The target is a DUF1257 domain-containing protein.

Target sequence: MDQNVFMQMMQDDRFEKGFTVDFDDKRLADNYYGVTVPKDQRDVDCTVRIDGKTQVGLVFKEDGKLEIRGDFWGTNMSLKTLSEQLGMLYQAYNFAYQLDAMNFMGQIEQTQDYIELTYTR

Starting minibinder sequence: HYQTAELPDLKAASQAALEKVENSPAKIVEIEQTLKQGLGELEVVIRATKDDKNEIVEFTIRIPAAKLQ

Every structure and change in binding described here is a computer prediction, and none has been measured.

The first mutant is p.His1Lys/p.Tyr2Arg. In the binder's opening loop, His1 makes a backbone hydrogen bond to target Asp71, while Tyr2 lies against target Val37, Pro38, Arg69 and Gly70 and hydrogen-bonds to Gln41. Predicted affinity is essentially unchanged, so the starting design remains the parent sequence. Lys1 keeps the backbone bond, and Arg2 moves to target Tyr32, suggesting that the tyrosine's contacts are replaceable.

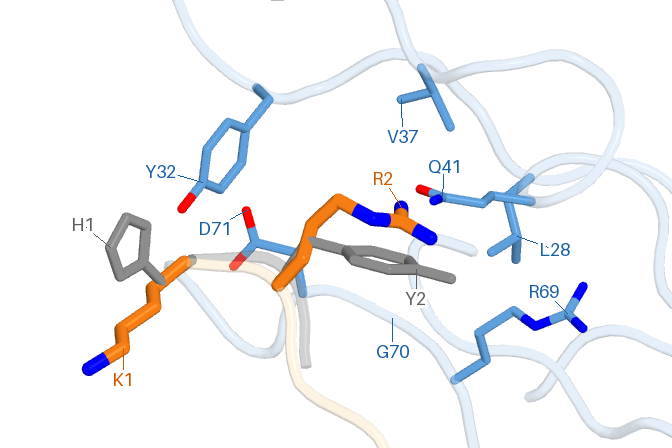
Close-up of p.His1Lys/p.Tyr2Arg with target Tyr32, Gln41 and Asp71, showing old side chains in gray, new ones in orange and target residues in blue. Only one of the repeated predictions is pictured each time, with dashes for its possible hydrogen bonds; the description keeps to bonds found in a majority of the models.

In p.Gln15Asn/p.Glu58Phe, the binder's helical Gln15 starts out grazing target Gln98, and Glu58, in its fourth strand, rests on target Thr120. The pair is computed to be neutral and is not kept. Asn15 hydrogen-bonds to target Gln98 and Phe58 settles on target Thr118, but binder Leu7 leaves target Leu86, so the changes may offset each other.

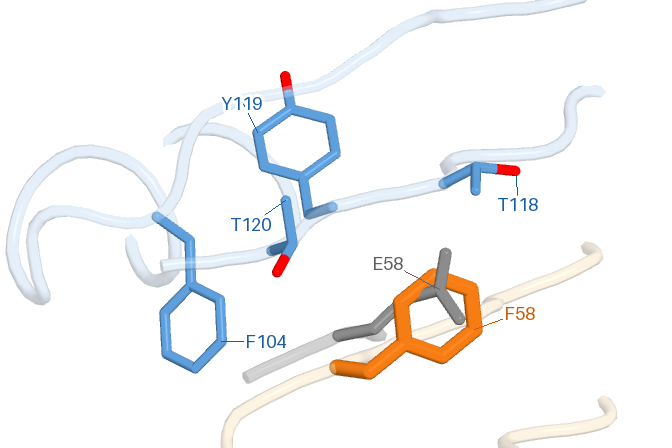
Close-up of p.Glu58Phe with target Thr118 and Thr120.

Next comes p.Glu6Thr/p.Phe59Leu. Glu6, in the binder's first strand, forms salt bridges with target Lys61 and Lys65, and Phe59 sits against target Leu99, Met102 and Phe104. No appreciable change in binding is predicted, and the parent sequence stays. Thr6 gives up the salt bridges, apparently at little cost. Leu59 retains target Leu99 and Phe104 and the backbone bond to Tyr119, so a smaller hydrophobic group seems sufficient.

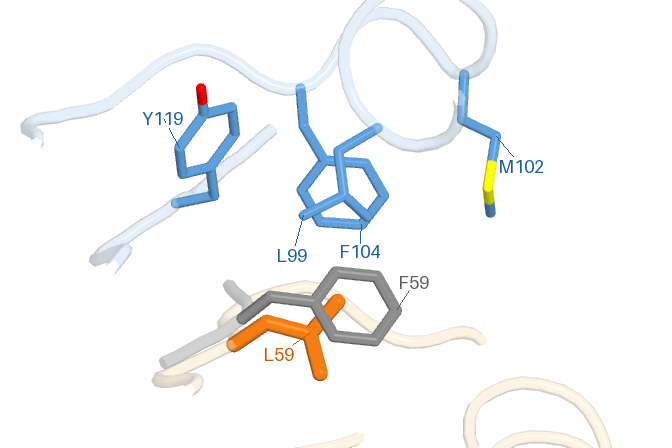
Close-up of p.Phe59Leu with target Leu99, Met102, Phe104 and Tyr119.

The mutant p.Thr4Lys/p.Glu41Val alters first-strand Thr4, which leans on target Arg69, and third-strand Glu41, which has no lasting target contact. It is expected to enhance affinity and becomes the parent sequence. Lys4 still meets target Arg69, and Val41 stays off the interface. Later models pair Lys4 with target Glu67 in a salt bridge, and valine generally suits strands, so either mutation could contribute.

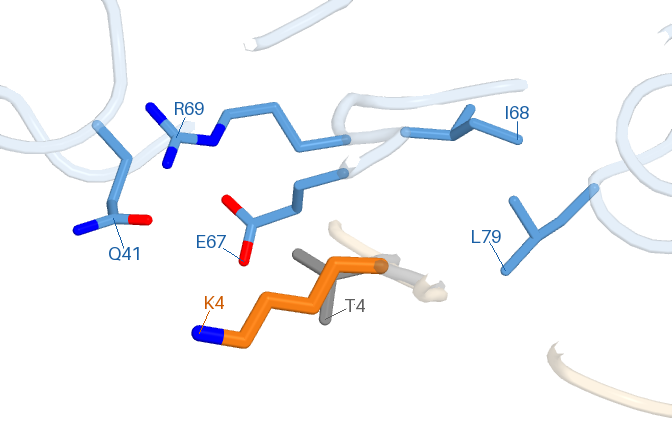
Close-up of p.Thr4Lys with target Glu67 and Arg69.

With p.Ile56Val/p.Pro64Arg, the affected residues are loop Ile56, which touches target Phe104 and makes a backbone bond to Arg121, and fourth-strand Pro64, which brushes target Met88, Asp113 and Tyr114. The result is a predicted gain, and both mutations are carried forward. Val56 keeps target Phe104, though the backbone bond is absent in this model. Arg64 lies along target Tyr114, and binder Ala65 now meets target Glu84 and Met88. Removing proline may let the strand fit better, but that effect is not isolated.

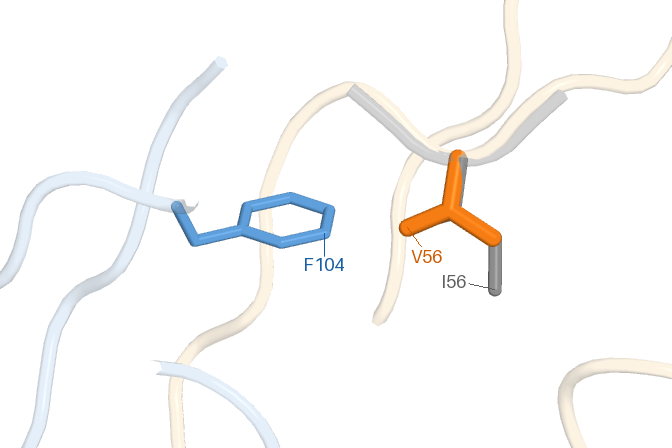
Close-up of p.Ile56Val with target Phe104.

In p.His1Ala/p.Arg62Phe, terminal His1 currently rests on target Val35, while fourth-strand Arg62 covers target Tyr114 and forms a salt bridge with Glu116. Computed binding holds level, leaving the parent sequence in place. Ala1 bonds through its backbone to target Asp71. Phe62 covers the same target residues as arginine did, hinting that bulk can stand in for charge here.

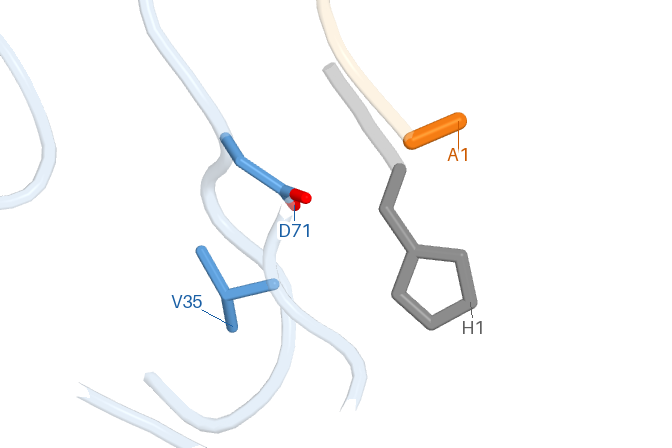
Close-up of p.His1Ala with target Val35 and Asp71.

The mutations p.Ala5Lys/p.Ile61His each affect a strand that pairs with the target. Ala5 bonds to the backbone of target Ile68 and touches Leu79, while Ile61 bonds to the backbone of target Leu117 and contacts Phe95. This mutant is predicted to impair binding severely and is discarded. Those contacts survive, and His61 also reaches target Gln91, but binder Lys4 loses target Glu67 and binder Ile63 loses target Ala92. Polar groups are probably costly in these hydrophobic surroundings, though either mutation could be responsible.

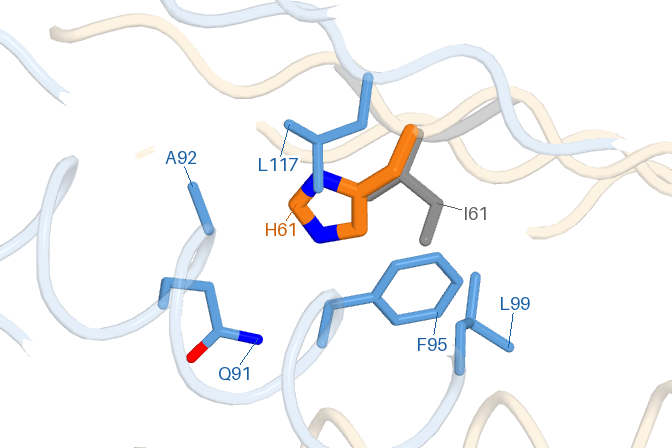
Close-up of p.Ile61His with target Gln91, Phe95 and Leu117.

In p.Gln3Thr/p.Asp9Glu, first-strand Gln3 begins paired with the backbone of target Gly70 and touching Leu79, and loop Asp9 sits by target Gly64. A large predicted loss rules the pair out. The binder adopts a different pose in which neither new residue holds a steady contact. Why such modest substitutions should move it is unclear.

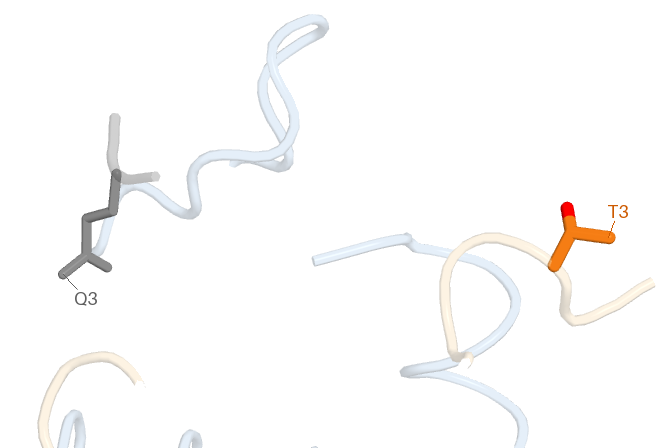
Close-up of p.Gln3Thr, with the old binder laid onto the new pose.

The mutant p.Phe59Leu/p.Ala65Val revisits Phe59, against target Leu99 and Phe104, and changes fourth-strand Ala65, which touches target Glu84 and Met88 and pairs with the backbone of Asp113. Affinity is expected to stay about the same, and neither mutation is adopted. Leu59 again preserves the hydrophobic contacts. Val65 keeps its side-chain contacts without the backbone bond, which may therefore be dispensable.

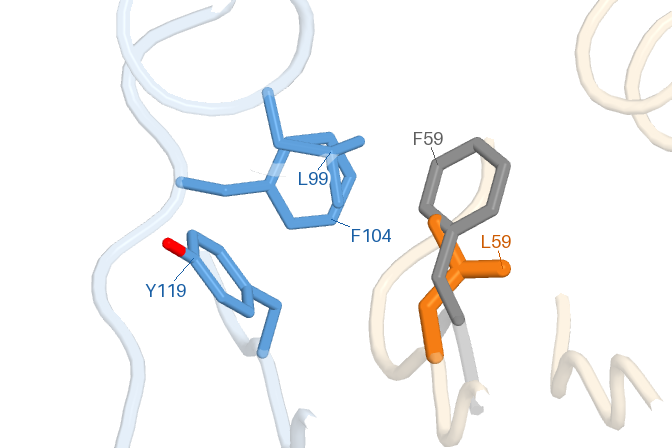
Close-up of p.Phe59Leu with target Leu99, Phe104 and Tyr119.

For p.Leu39Phe/p.Ile63Glu, the original residues are loop Leu39, on target Leu79 and Lys80, and fourth-strand Ile63, nestled among target Met88, Gln91 and Ala92 and paired with Ile115. The combination is computed to be highly unfavorable and is dropped. Neither replacement keeps a stable contact, and binder Arg62 loses its salt bridge to target Glu116. The cost of burying a carboxylate at position 63 is a likely cause, although the bulkier Phe39 may add to it.

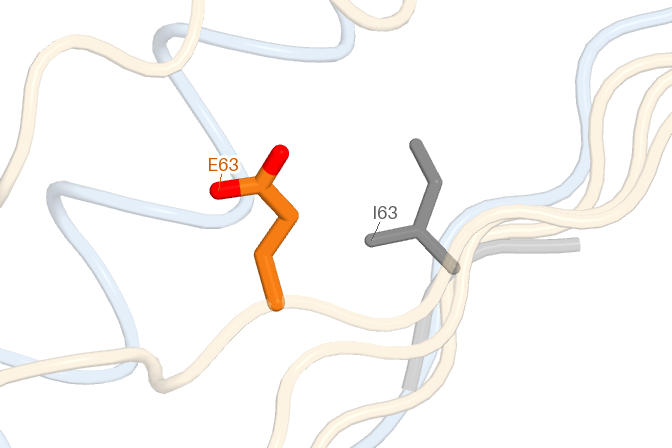
Close-up of p.Ile63Glu, with the old binder laid onto the new pose.

In p.Ser14Arg/p.Glu58His, helical Ser14 hydrogen-bonds to target Gln91 and touches Phe95, while Glu58 rests on target Thr120. This mutant is predicted to improve binding and takes over as the parent sequence. Arg14 keeps the hydrogen bond and stretches across target Gln91, Asn94 and Phe95, while His58 stays on Thr120. Arginine's wider coverage of the target helix plausibly helps, but removing the charge at position 58 may matter too.

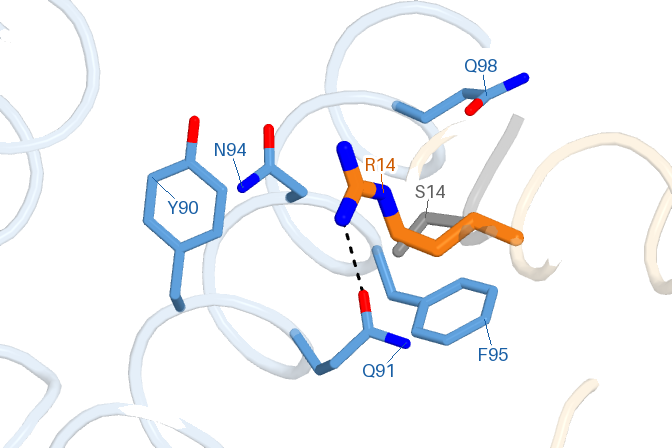
Close-up of p.Ser14Arg with target Gln91, Asn94 and Phe95.

The mutant p.Arg14Thr/p.Ile61Leu replaces that arginine, spread over target Gln91, Asn94 and Phe95, along with Ile61, against target Phe95 and Leu117. It is expected to reduce affinity sharply, so the parent sequence stands. Thr14 retains the hydrogen bond but no longer packs against target Gln91, and Leu61 keeps isoleucine's partners. The contacts hardly explain so large a loss; shorter reach at 14 or altered branching at 61 might contribute.

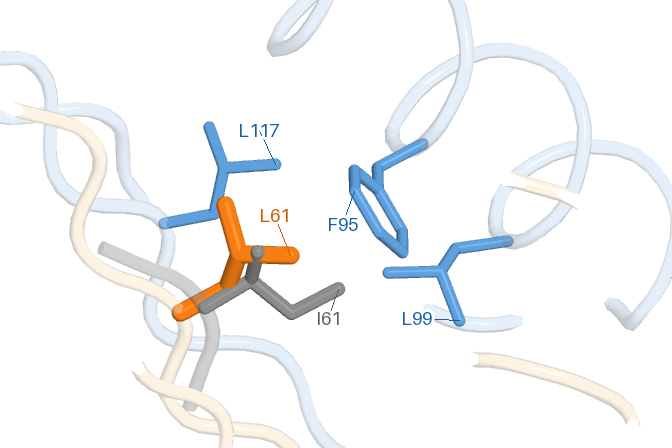
Close-up of p.Ile61Leu with target Phe95, Leu99 and Leu117.

Next, p.Glu55Tyr/p.Arg64Ala changes loop Glu55, at the fringe of target Arg121, and Arg64, which lies on target Tyr114. Predicted binding falls steeply, and the mutant is set aside. Tyr55 remains peripheral and Ala64 still touches target Tyr114, but binder Val56 loses target Phe104 and Arg121. Alanine offers less surface than arginine, and Tyr55 may disturb its loop; their effects cannot be separated.

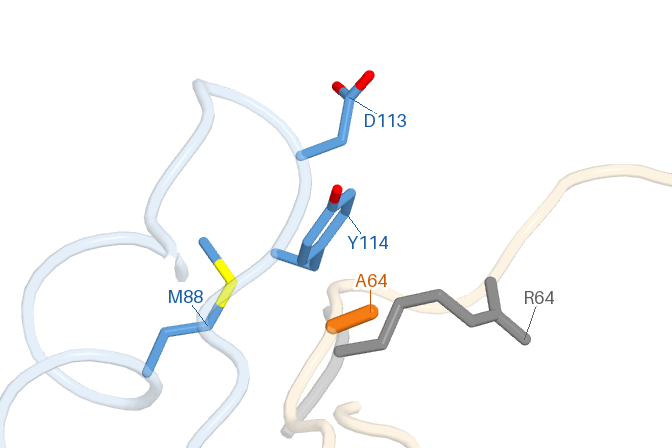
Close-up of p.Arg64Ala with target Met88, Asp113 and Tyr114.

In p.Ala13Ile/p.Phe59Tyr, helical Ala13 has no regular target partner, whereas Phe59 contacts target Leu99 and Phe104 and pairs with Tyr119. The computed effect is strongly unfavorable, and the parent sequence is retained. The pose shifts, with Ile13 only skimming target Phe95. Tyr59 leaves target Leu99, and its backbone partner switches from Tyr119 to Arg121. The added hydroxyl may fit poorly in this hydrophobic site, pushing the strand out of register.

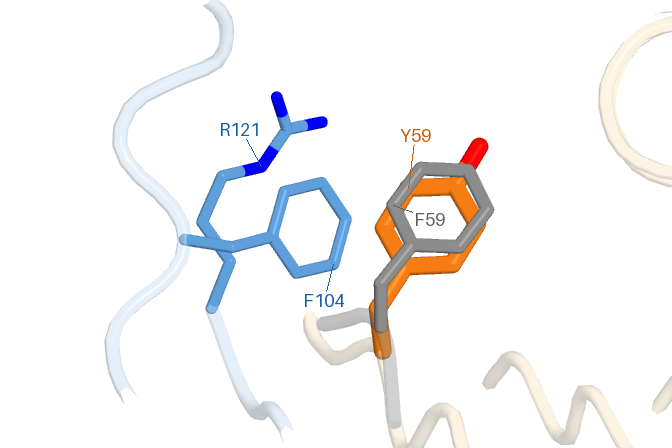
Close-up of p.Phe59Tyr with target Phe104 and Arg121, with the old binder laid onto the new pose.

The pair p.Gln37Val/p.Ala65Pro involves second-strand Gln37, loosely near target Met1 and Gly87, and Ala65, on target Glu84 and Met88 and bonded to Asp113. Neither a gain nor a loss is predicted, and the pair is not retained. Val37 stays marginal. Pro65 has no amide hydrogen to donate and loses the backbone bond while keeping the other contacts, again suggesting a tolerant strand end.

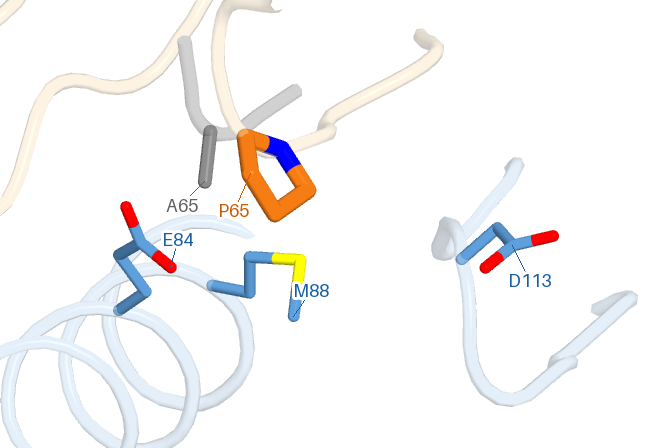
Close-up of p.Ala65Pro with target Glu84, Met88 and Asp113.

With p.His1Asn/p.Asp9Met, both sites are in loops: His1 bonds through its backbone to target Asp71, and Asp9 now touches target Met1. Affinity is expected to drop considerably, so the parent sequence stays. Asn1 keeps the bond, but Met9 only brushes target Asp63, Gly64 and Lys65, and binder Leu10 and Arg14 lose target Gln91. Since position 1 tolerated lysine and alanine, position 9 is the likelier cause, perhaps because aspartate shapes its loop.

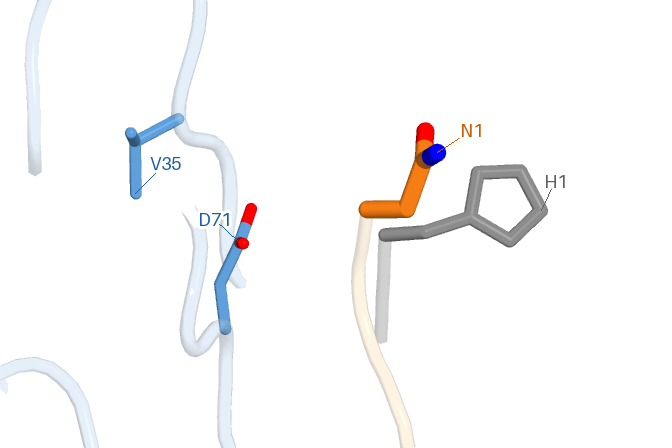
Close-up of p.His1Asn with target Val35 and Asp71.

In p.Arg14Ser/p.Phe59Tyr, Arg14 starts across target Gln91, Asn94 and Phe95, and Phe59 against target Leu99 and Phe104. The outcome is a large predicted loss, and the mutant is rejected. Ser14 touches target Phe95 and hydrogen-bonds to Gln98 instead of Gln91. Tyr59 again leaves target Leu99 and pairs with Arg121. That repeated slip points toward the tyrosine, although losing arginine may also count.

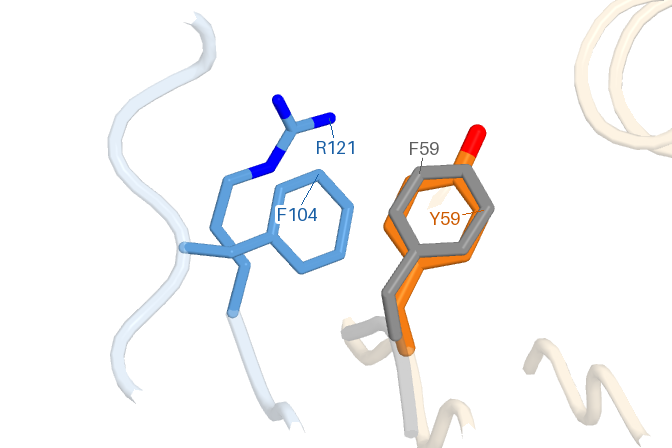
Close-up of p.Phe59Tyr with target Phe104 and Arg121, with the old binder laid onto the new pose.

The best design overall carries p.Thr4Lys/p.Ser14Arg/p.Glu41Val/p.Ile56Val/p.Glu58His/p.Pro64Arg. It has a confidently modelled interface and is predicted to bind far better than the starting design.

Final sequence: HYQKAELPDLKAARQAALEKVENSPAKIVEIEQTLKQGLGVLEVVIRATKDDKNEVVHFTIRIRAAKLQ

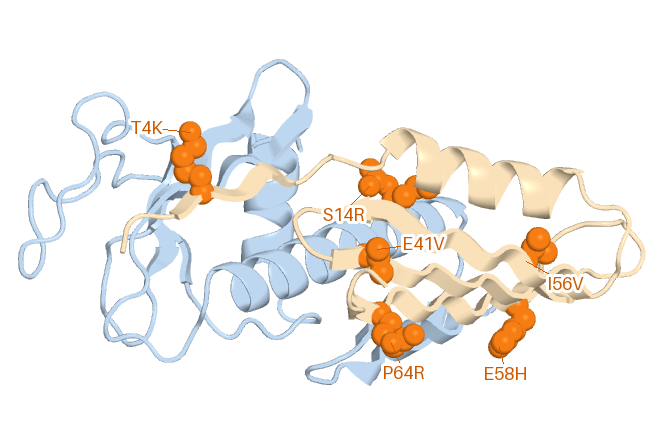
The whole final complex, with the target in pale blue, the binder in pale orange and side chains that differ from the start as orange spheres.

For this target, the predictions favor a binder that pairs with two strands and covers the helix between them. Binder residues 3, 5 and 7 bond to the backbone of target Gly70, Ile68 and Leu66, while residues 57, 59, 61 and 63 bond to target Arg121, Tyr119, Leu117 and Ile115. The inward-facing positions appear to need well-fitted hydrophobic side chains: alanine at 5, phenylalanine or leucine at 59, and isoleucine at 61 and 63. Binder Leu18, Val44 and Ile46 add to the cover of target Phe95.

Around this core, the predictions favor long basic side chains, with Lys4 near target Glu67, Arg14 over target Gln91 and Asn94, and Arg64 on target Tyr114, although each arrived with a second mutation. Binder positions 1, 2, 6, 58, 62 and 65 look more permissive. The changes to avoid, each seen only in paired mutations with large predicted losses, are tyrosine at 59, polar or charged groups at 5, 61 and 63, leucine at 61, shorter side chains at 14 and 64, and replacement of Gln3 or Asp9.